Student: The target is small ribosomal subunit protein uS10: MSQQARVRLAGTSPEDLDDICADVREIANKTGVELSGPVPLPTKTLEVPSRKSPDGEGTATWEHWEMRVHKRLIDIDADERALRQLMRIQVPNDVSIEIVLED
The starting design is an antibody Fv: VH: EVQLVQSGAEVKKPGESLKISCKGSGYSFTHYFIGWVRQMPGKGLEWMGDIDPGDSETYYSEKFKVQVTISADKSISTAYLQWSSLKASDTAMYYCARRGSGFGIDYEYWGQGTLVTVSS VL: DIVMTQTPLSLSVTPGQPASISCRSSQSLVDSDDETYLHWYLQKPGQSPQLLIYEASNRFEGVPDRFSGSGSGTDFTLKISRVEAEDVGVYYCMQSYELPLTFGQGTKVEIK

Backbone model:
Amino acid sequence: MSQQARVRLAGTSPEDLDDICADVREIANKTGVELSGPVPLPTKTLEVPSRKSPDGEGTATWEHWEMRVHKRLIDIDADERALRQLMRIQVPNDVSIEIVLED
Amino acid sequence: EVQLVQSGAEVKKPGESLKISCKGSGYSFTHYFIGWVRQMPGKGLEWMGDIDPGDSETYYSEKFKVQVTISADKSISTAYLQWSSLKASDTAMYYCARRGSGFGIDYEYWGQGTLVTVSS
Amino acid sequence: DIVMTQTPLSLSVTPGQPASISCRSSQSLVDSDDETYLHWYLQKPGQSPQLLIYEASNRFEGVPDRFSGSGSGTDFTLKISRVEAEDVGVYYCMQSYELPLTFGQGTKVEIK
Repeated sequence: MSQQARVRLAGTSPEDLDDICADVREIANKTGVELSGPVPLPTKTLEVPSRKSPDGEGTATWEHWEMRVHKRLIDIDADERALRQLMRIQVPNDVSIEIVLED
Repeated sequence: EVQLVQSGAEVKKPGESLKISCKGSGYSFTHYFIGWVRQMPGKGLEWMGDIDPGDSETYYSEKFKVQVTISADKSISTAYLQWSSLKASDTAMYYCARRGSGFGIDYEYWGQGTLVTVSS
Repeated sequence: DIVMTQTPLSLSVTPGQPASISCRSSQSLVDSDDETYLHWYLQKPGQSPQLLIYEASNRFEGVPDRFSGSGSGTDFTLKISRVEAEDVGVYYCMQSYELPLTFGQGTKVEIK
């Protein structure tokens, strides 16, 4: 039964996501399995309400902050050795990772 | 061998509906995204959207998001591009393409194209 | 959206002579691990696009070694060392770093 492990990544640092994609590439190379991707998924932009300035009683100052959530998807063959190495990936605090097995 | 075979050319009038197809063979259909690319007469390539045929999740370019519907039927390994009401400006060549095998390889396989002509 | 700008838009080349096509992106396509999300396609007259170069510099299987890709950051180049009649067509760069996927305008290569 051919299975793939789908790795979904989300985070606010494109650099951190790219590092993890490179780790997955290295796992595929070391275990000799096929992979597909990385595939960019839609970036989510969140607007964060800014704090009022503490020094501006007579002045309304509003700052507009944006937070971008970048997403990546990689599929890799669900070989036992590859799966064991995927589970060891060090995930930074700003990255959400989801690994799902698919037929 | 991997093949993407598209449905034949279409001649339509404005306001008519249309569904064109892209049948994949020679690979596991649900393992790779299929994208649709438009080429207007004498113009370049424009990405319209992708579909993941495994779960039917669809990703659209904002330009095309409300103009077309992308779908797939994994039981017959076929992706679709559909209009509910064609406009003369939809006259173009439409290609399907599959994501590549391997890291960083993108649209590796392309269908032969479907010419859609919409004229009043 | 990442804007891809190709130059020149048209190129007329004597057979056997070199050709060079430039592609510039509005954002870096090279990540901190040196992975590059820039691809080159050729669309021959009356045909579908075909992949030539992936990740800026890797020739796809079956592509002649007279084609080479280079570049980093936002500036990329496709070179044909000796243009042959079968190389006629329109060349496109494409980025796959983020959605929407975007192509350059195309560069038409003709034989003089």
How does it sit?

Tutor: Numbering each chain sequentially, heavy-chain CDR-H3 lies along target L35 to V39, making backbone hydrogen bonds through its glycines. Heavy-chain D52 and D55 pair with target R6 and R8. Light-chain CDR-L1 faces a target helix bearing acidic D18, D19 and D23 and basic R25. All structures and outcomes here come from computation, not experiment.

Student: Should heavy-chain S101Y be avoided as a first step?

Tutor: Yes, predicted binding drops sharply. The serine only grazes target E34 and L35, and with tyrosine the antibody cannot be reliably placed. The ring is probably too bulky where CDR-H3 runs so near the target. The start remains the incumbent, our best design so far.

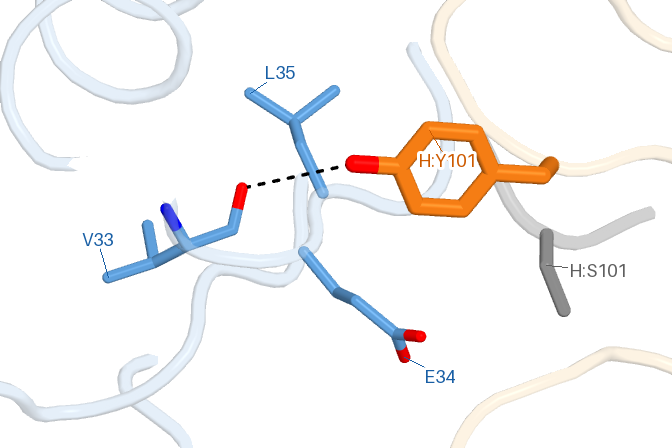
Heavy-chain S101Y beside target E34 and L35, with the old side chain gray, the new one orange and target residues blue. The close-ups each come from a single predicted structure, whose polar contacts are dashed; the discussion ignores those that don't recur across predictions.

Student: Heavy-chain F103N + light-chain Y97R would impair predicted recognition. True?

Tutor: True, modelled recognition is greatly impaired, so the incumbent stays. The phenylalanine rests against target C21, R25, L35 and P38, while the tyrosine hydrogen-bonds to target D18. No dependable complex emerges for the pair. Lost nonpolar packing is a plausible cause, but either mutation could be responsible.

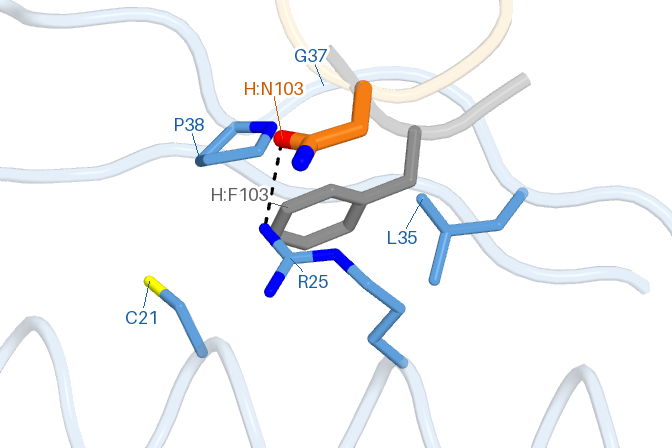
Heavy-chain F103N among target C21, R25, L35 and P38.

Student: Does light-chain D33R leave binding unchanged?

Tutor: No, predicted binding goes up, making this the incumbent. The aspartate sits near target D19, negative against negative. Arginine keeps the contacts with target A22 and the D19 backbone while adding salt bridges to D19 and D23. Turning repulsion into attraction probably explains the gain.

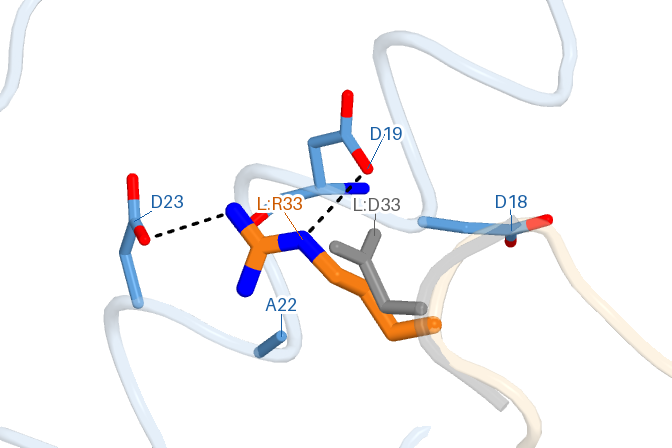
Light-chain D33R facing target D19, A22 and D23.

Student: Should light-chain R33K be avoided?

Tutor: Not necessarily; it's predicted to be neutral. Lysine keeps the salt bridge to target D19 and touches D18, though it loses the D23 bridge and the backbone hydrogen bond. Either positive side chain seems to suit this acidic patch. The incumbent keeps arginine.

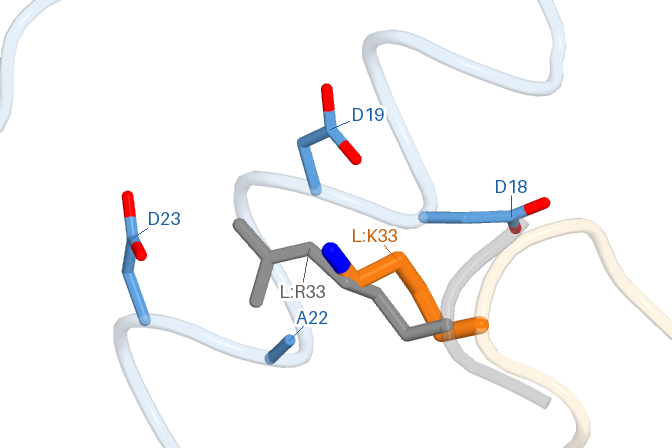
Light-chain R33K near target D18, D19 and D23.

Student: Heavy-chain D52R would impair predicted recognition. True?

Tutor: True, recognition is expected to suffer, so aspartate stays. Arginine reaches target D75 for a salt bridge, but it also presses a positive charge against target R6, the aspartate's former partner. That repulsion apparently outweighs the new pairing.

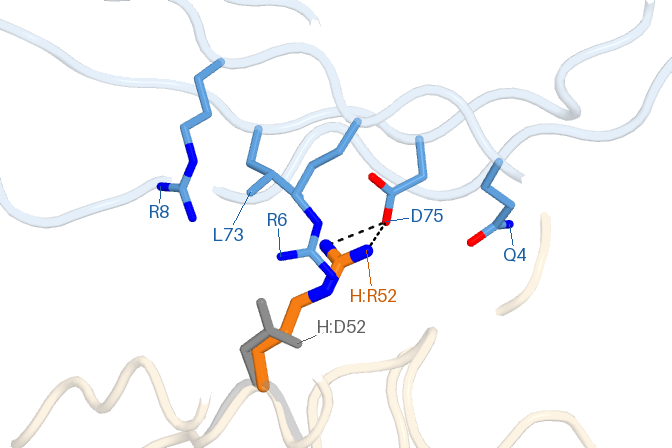
Heavy-chain D52R beside target R6, R8 and D75.

Student: Does heavy-chain H31A leave binding unchanged?

Tutor: No, computed binding falls steeply, and the incumbent stands. This CDR-H1 histidine lies against target Q4 and D103 and hydrogen-bonds to the latter's backbone. The alanine variant has no trustworthy placement, perhaps because a methyl group supplies neither the reach nor the bond.

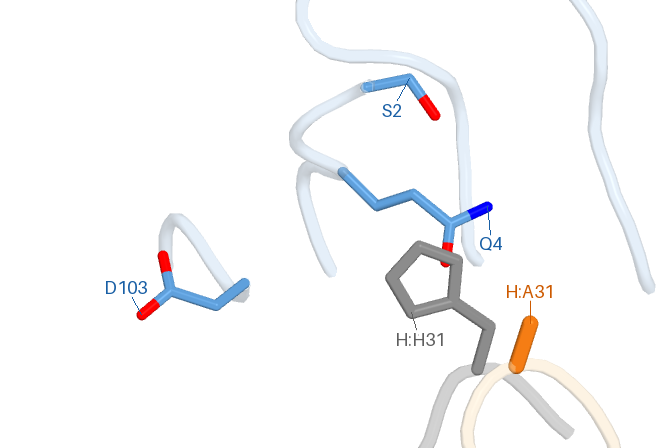
Heavy-chain H31A near target S2, Q4 and D103.

Student: Should heavy-chain Y32K + light-chain D31K be avoided?

Tutor: No, the pair boosts predicted binding, and both join the incumbent. Heavy-chain K32 trades a faint contact with target S36 for a salt bridge to E34. Light-chain K31 replaces repulsion from target D18 with a salt bridge, although it approaches positive target R72. Both plausibly improve charge matching, but this step cannot divide the credit.

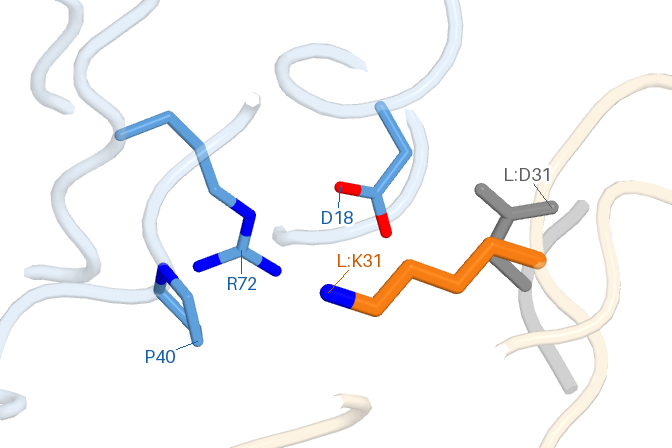
Light-chain D31K with target D18, P40 and R72.

Student: Heavy-chain H31N + light-chain Y37M would impair predicted recognition. True?

Tutor: True, modelled recognition is much poorer, and neither is kept. Asparagine still touches target Q4 but loses the histidine's hold on target D103. Methionine gives up the tyrosine's contact with target P38. Aromatic rings often stack well on proline, so either loss could matter.

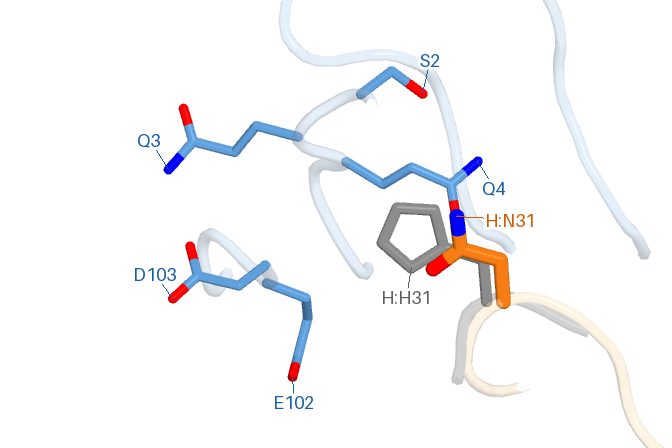
Heavy-chain H31N near target Q4 and D103.

Student: Does heavy-chain G102A + light-chain R33D leave binding unchanged?

Tutor: No, predicted binding goes far down, so the incumbent holds. There, the glycine bonds backbone to backbone with target L35, and the arginine now pairs with target D23 and E26. The variant yields no reliable arrangement. Aspartate presumably restores repulsion and alanine may crowd the loop, but their effects aren't separated.

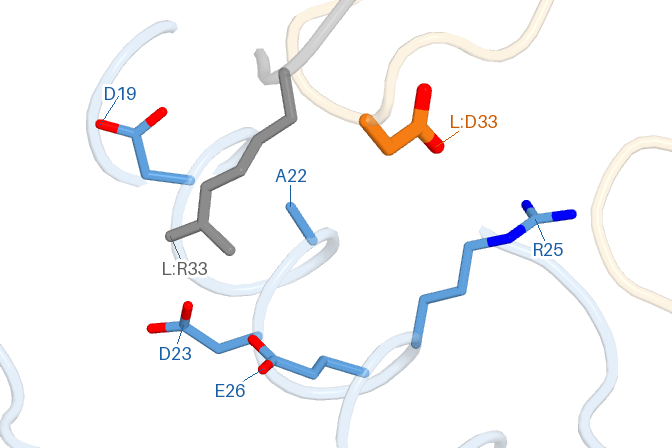
Light-chain R33D facing target D19, D23 and E26.

Student: Should heavy-chain G104L be avoided?

Tutor: Not necessarily; computed binding is about the same. The glycine only brushes target G37 in the incumbent, whereas leucine makes a backbone hydrogen bond there and leans on target P38. Meanwhile heavy-chain K32 loses its bridge to target E34, possibly offsetting those gains. Glycine stays.

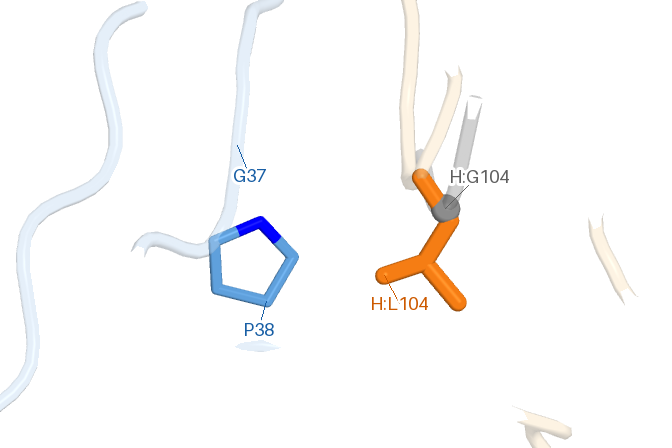
Heavy-chain G104L beside target G37 and P38.

Student: Heavy-chain R99G + G104R would impair predicted recognition. True?

Tutor: True, a large loss is predicted, and both are discarded. The original residues only skim target P40 and G37, respectively, so their contacts don't explain why the variant has no convincing fit. Moving the arginine might reshape CDR-H3 or bring positive charge toward target R25.

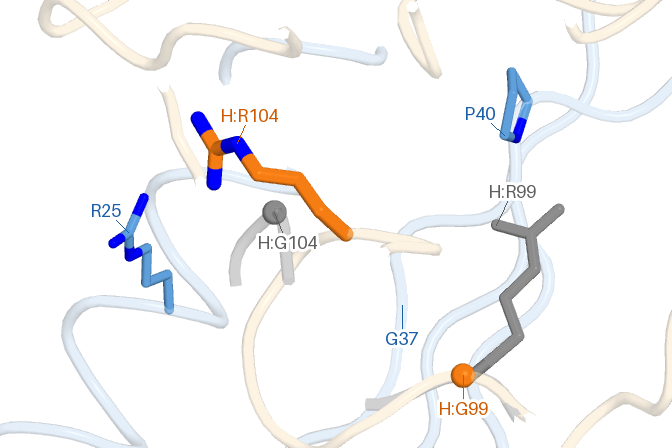
Heavy-chain R99G + G104R with target R25, G37 and P40.

Student: Does light-chain E55Y leave binding unchanged?

Tutor: No, modelled binding drops a long way, so glutamate stays. Its salt bridge to target R25 becomes a hydrogen bond from neutral tyrosine, and heavy-chain F103 loses contact with that same arginine. This suggests that a compact acid suits the spot better than a large ring.

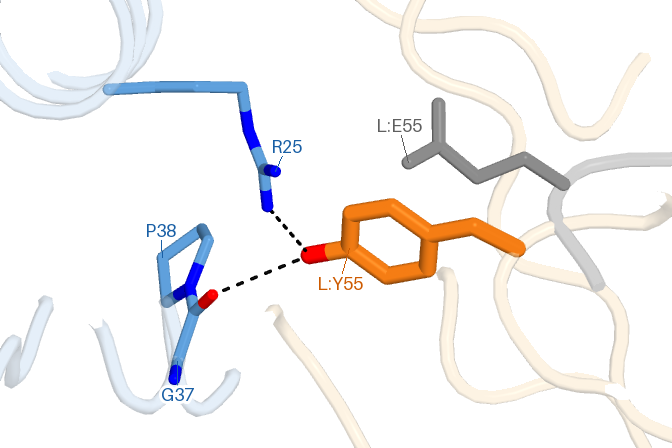
Light-chain E55Y near target R25, G37 and P38.

Student: Should heavy-chain G100A be avoided?

Tutor: Yes, predicted binding drops, and the incumbent is retained. The local contacts don't explain it: glycine has only a marginal contact with target S36, while alanine bonds to it through the backbone. Farther off, light-chain S32 loses packing against target D18 and D19, so the methyl may shift how the antibody sits.

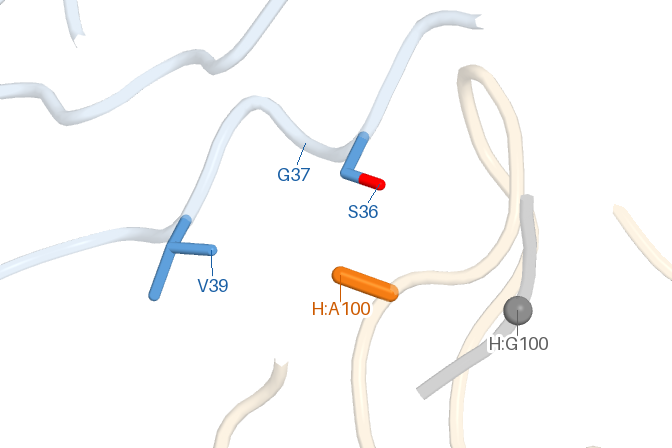
Heavy-chain G100A beside target S36, G37 and V39.

Student: Light-chain F60A would impair predicted recognition. True?

Tutor: Not true; recognition is expected to improve, and this becomes the incumbent. Neither side chain at this CDR-L2 position makes lasting contact with the target, so the effect is presumably indirect. Heavy-chain R99 gains a salt bridge to target D75 and heavy-chain F33 reaches target L41, while some contacts with target E34 and L35 disappear. These exchanges give no clear cause.

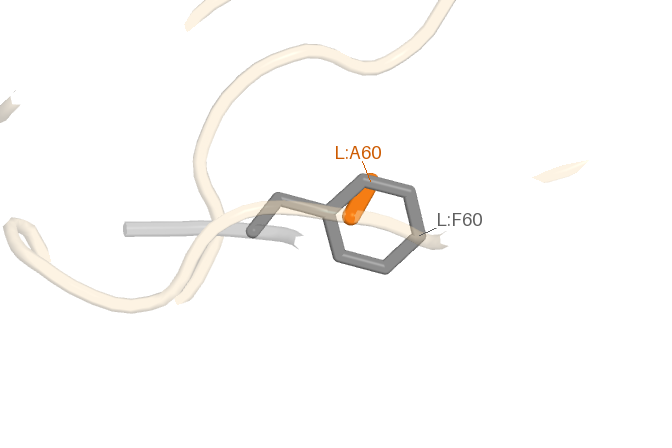
Light-chain F60A, with no target residue close enough to be drawn.

Student: Does light-chain S32D leave binding unchanged?

Tutor: No, computed binding goes down, so serine stays. It touches target D18 and hydrogen-bonds to both the backbone and side chain of target D19. Aspartate loses those contacts and sets a negative charge beside D19, where a hydrogen-bond donor seems more suitable.

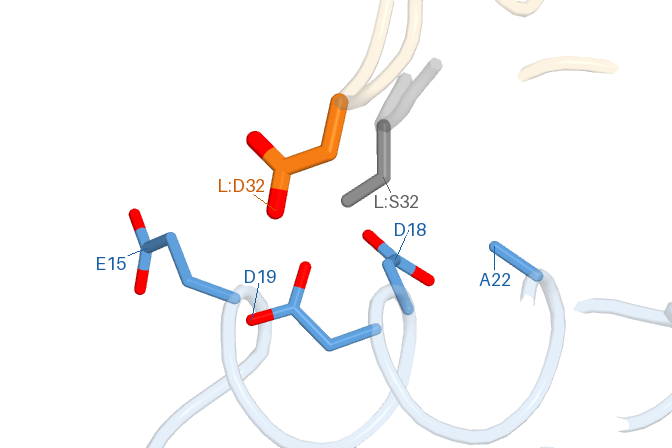
Light-chain S32D facing target E15, D18 and D19.

Student: Should heavy-chain H31L + F103E be avoided?

Tutor: Yes, predicted binding falls heavily, and the incumbent remains. The histidine contacts target Q4 and D103, and the phenylalanine lies against target R25; their replacements give no credible complex. Leucine cannot make the histidine's hydrogen bond, and glutamate lacks the broad nonpolar ring, so both may contribute.

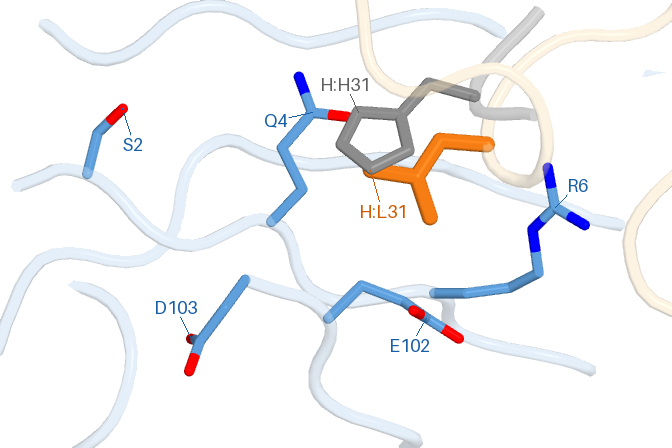
Heavy-chain H31L near target Q4, R6 and D103.

Student: Heavy-chain S28H would impair predicted recognition. True?

Tutor: Not true; modelled recognition stays steady. Serine has no persistent target contact, and histidine only just reaches target S2. The position seems too peripheral for this mutation to matter much, and it isn't carried forward.

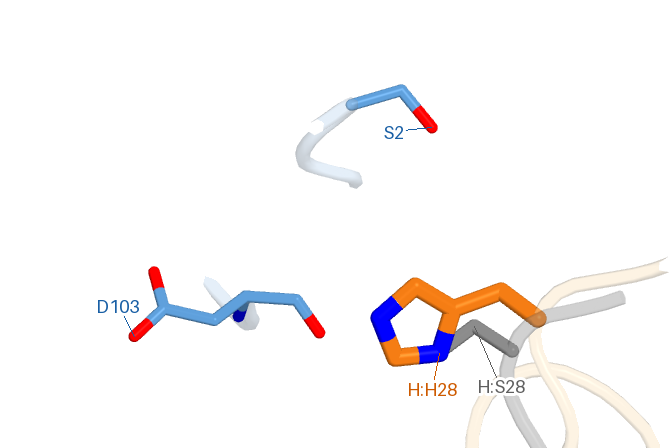
Heavy-chain S28H with target S2 and D103.

Student: Does heavy-chain S101N leave binding unchanged?

Tutor: Yes, essentially unchanged in the prediction, so serine stays. It already hydrogen-bonds to target E34; asparagine keeps that bond and adds one to target S36 without clear benefit. Given the tyrosine result, this position appears to accept modest polar side chains but not a bulky ring.

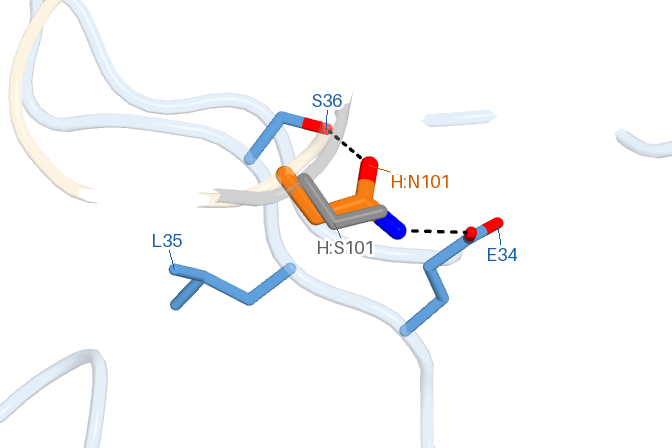
Heavy-chain S101N beside target E34, L35 and S36.

Student: Which design ranks best overall?

Tutor: The one carrying heavy-chain Y32K and light-chain D31K + D33R + F60A. Its predicted binding is far better than the start's, with moderate confidence in the modelled interface. Its sequence is: VH: EVQLVQSGAEVKKPGESLKISCKGSGYSFTHKFIGWVRQMPGKGLEWMGDIDPGDSETYYSEKFKVQVTISADKSISTAYLQWSSLKASDTAMYYCARRGSGFGIDYEYWGQGTLVTVSS VL: DIVMTQTPLSLSVTPGQPASISCRSSQSLVKSRDETYLHWYLQKPGQSPQLLIYEASNRAEGVPDRFSGSGSGTDFTLKISRVEAEDVGVYYCMQSYELPLTFGQGTKVEIK

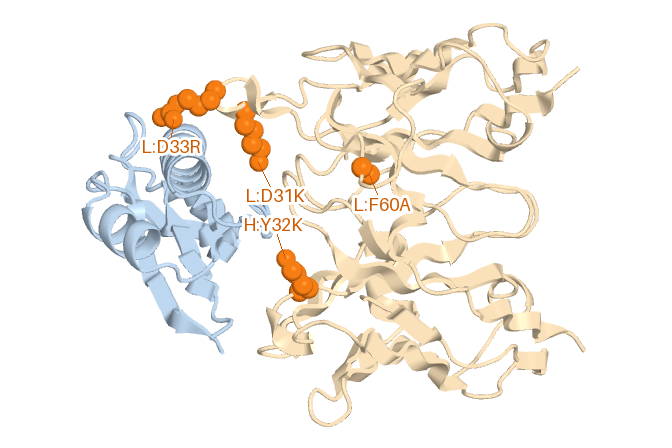
The whole final complex, with the target pale blue, the binder pale orange and side chains that differ from the start as orange spheres.

Student: What does this target want from a binder?

Tutor: The predictions favor matching charge patch by patch. Facing target D18, D19 and D23, they favor arginine or lysine at light-chain 33 and a hydrogen-bonding serine at light-chain 32. Lysines at light-chain 31 and heavy-chain 32 are supported only as a pair, and in the best design they contact target D18 and S36 without their earlier salt bridges. Basic patches suit acids: heavy-chain D52 and D55 at target R6 and R8, and light-chain E35 and E55 near target R25.

They also favor histidine at heavy-chain 31, glycine at heavy-chain 100, a small polar residue at heavy-chain 101 and, away from the interface, alanine at light-chain 60. Heavy-chain F33 and Y59 cover target V39, L41 and P42, though no step tests them. Heavy-chain R99, G102 and F103 and light-chain Y37 look worth keeping, on the evidence of paired mutations only.

The predictions argue against acids at light-chain 32 and 33, arginine at heavy-chain 52, and bulky rings at heavy-chain 101 or light-chain 55.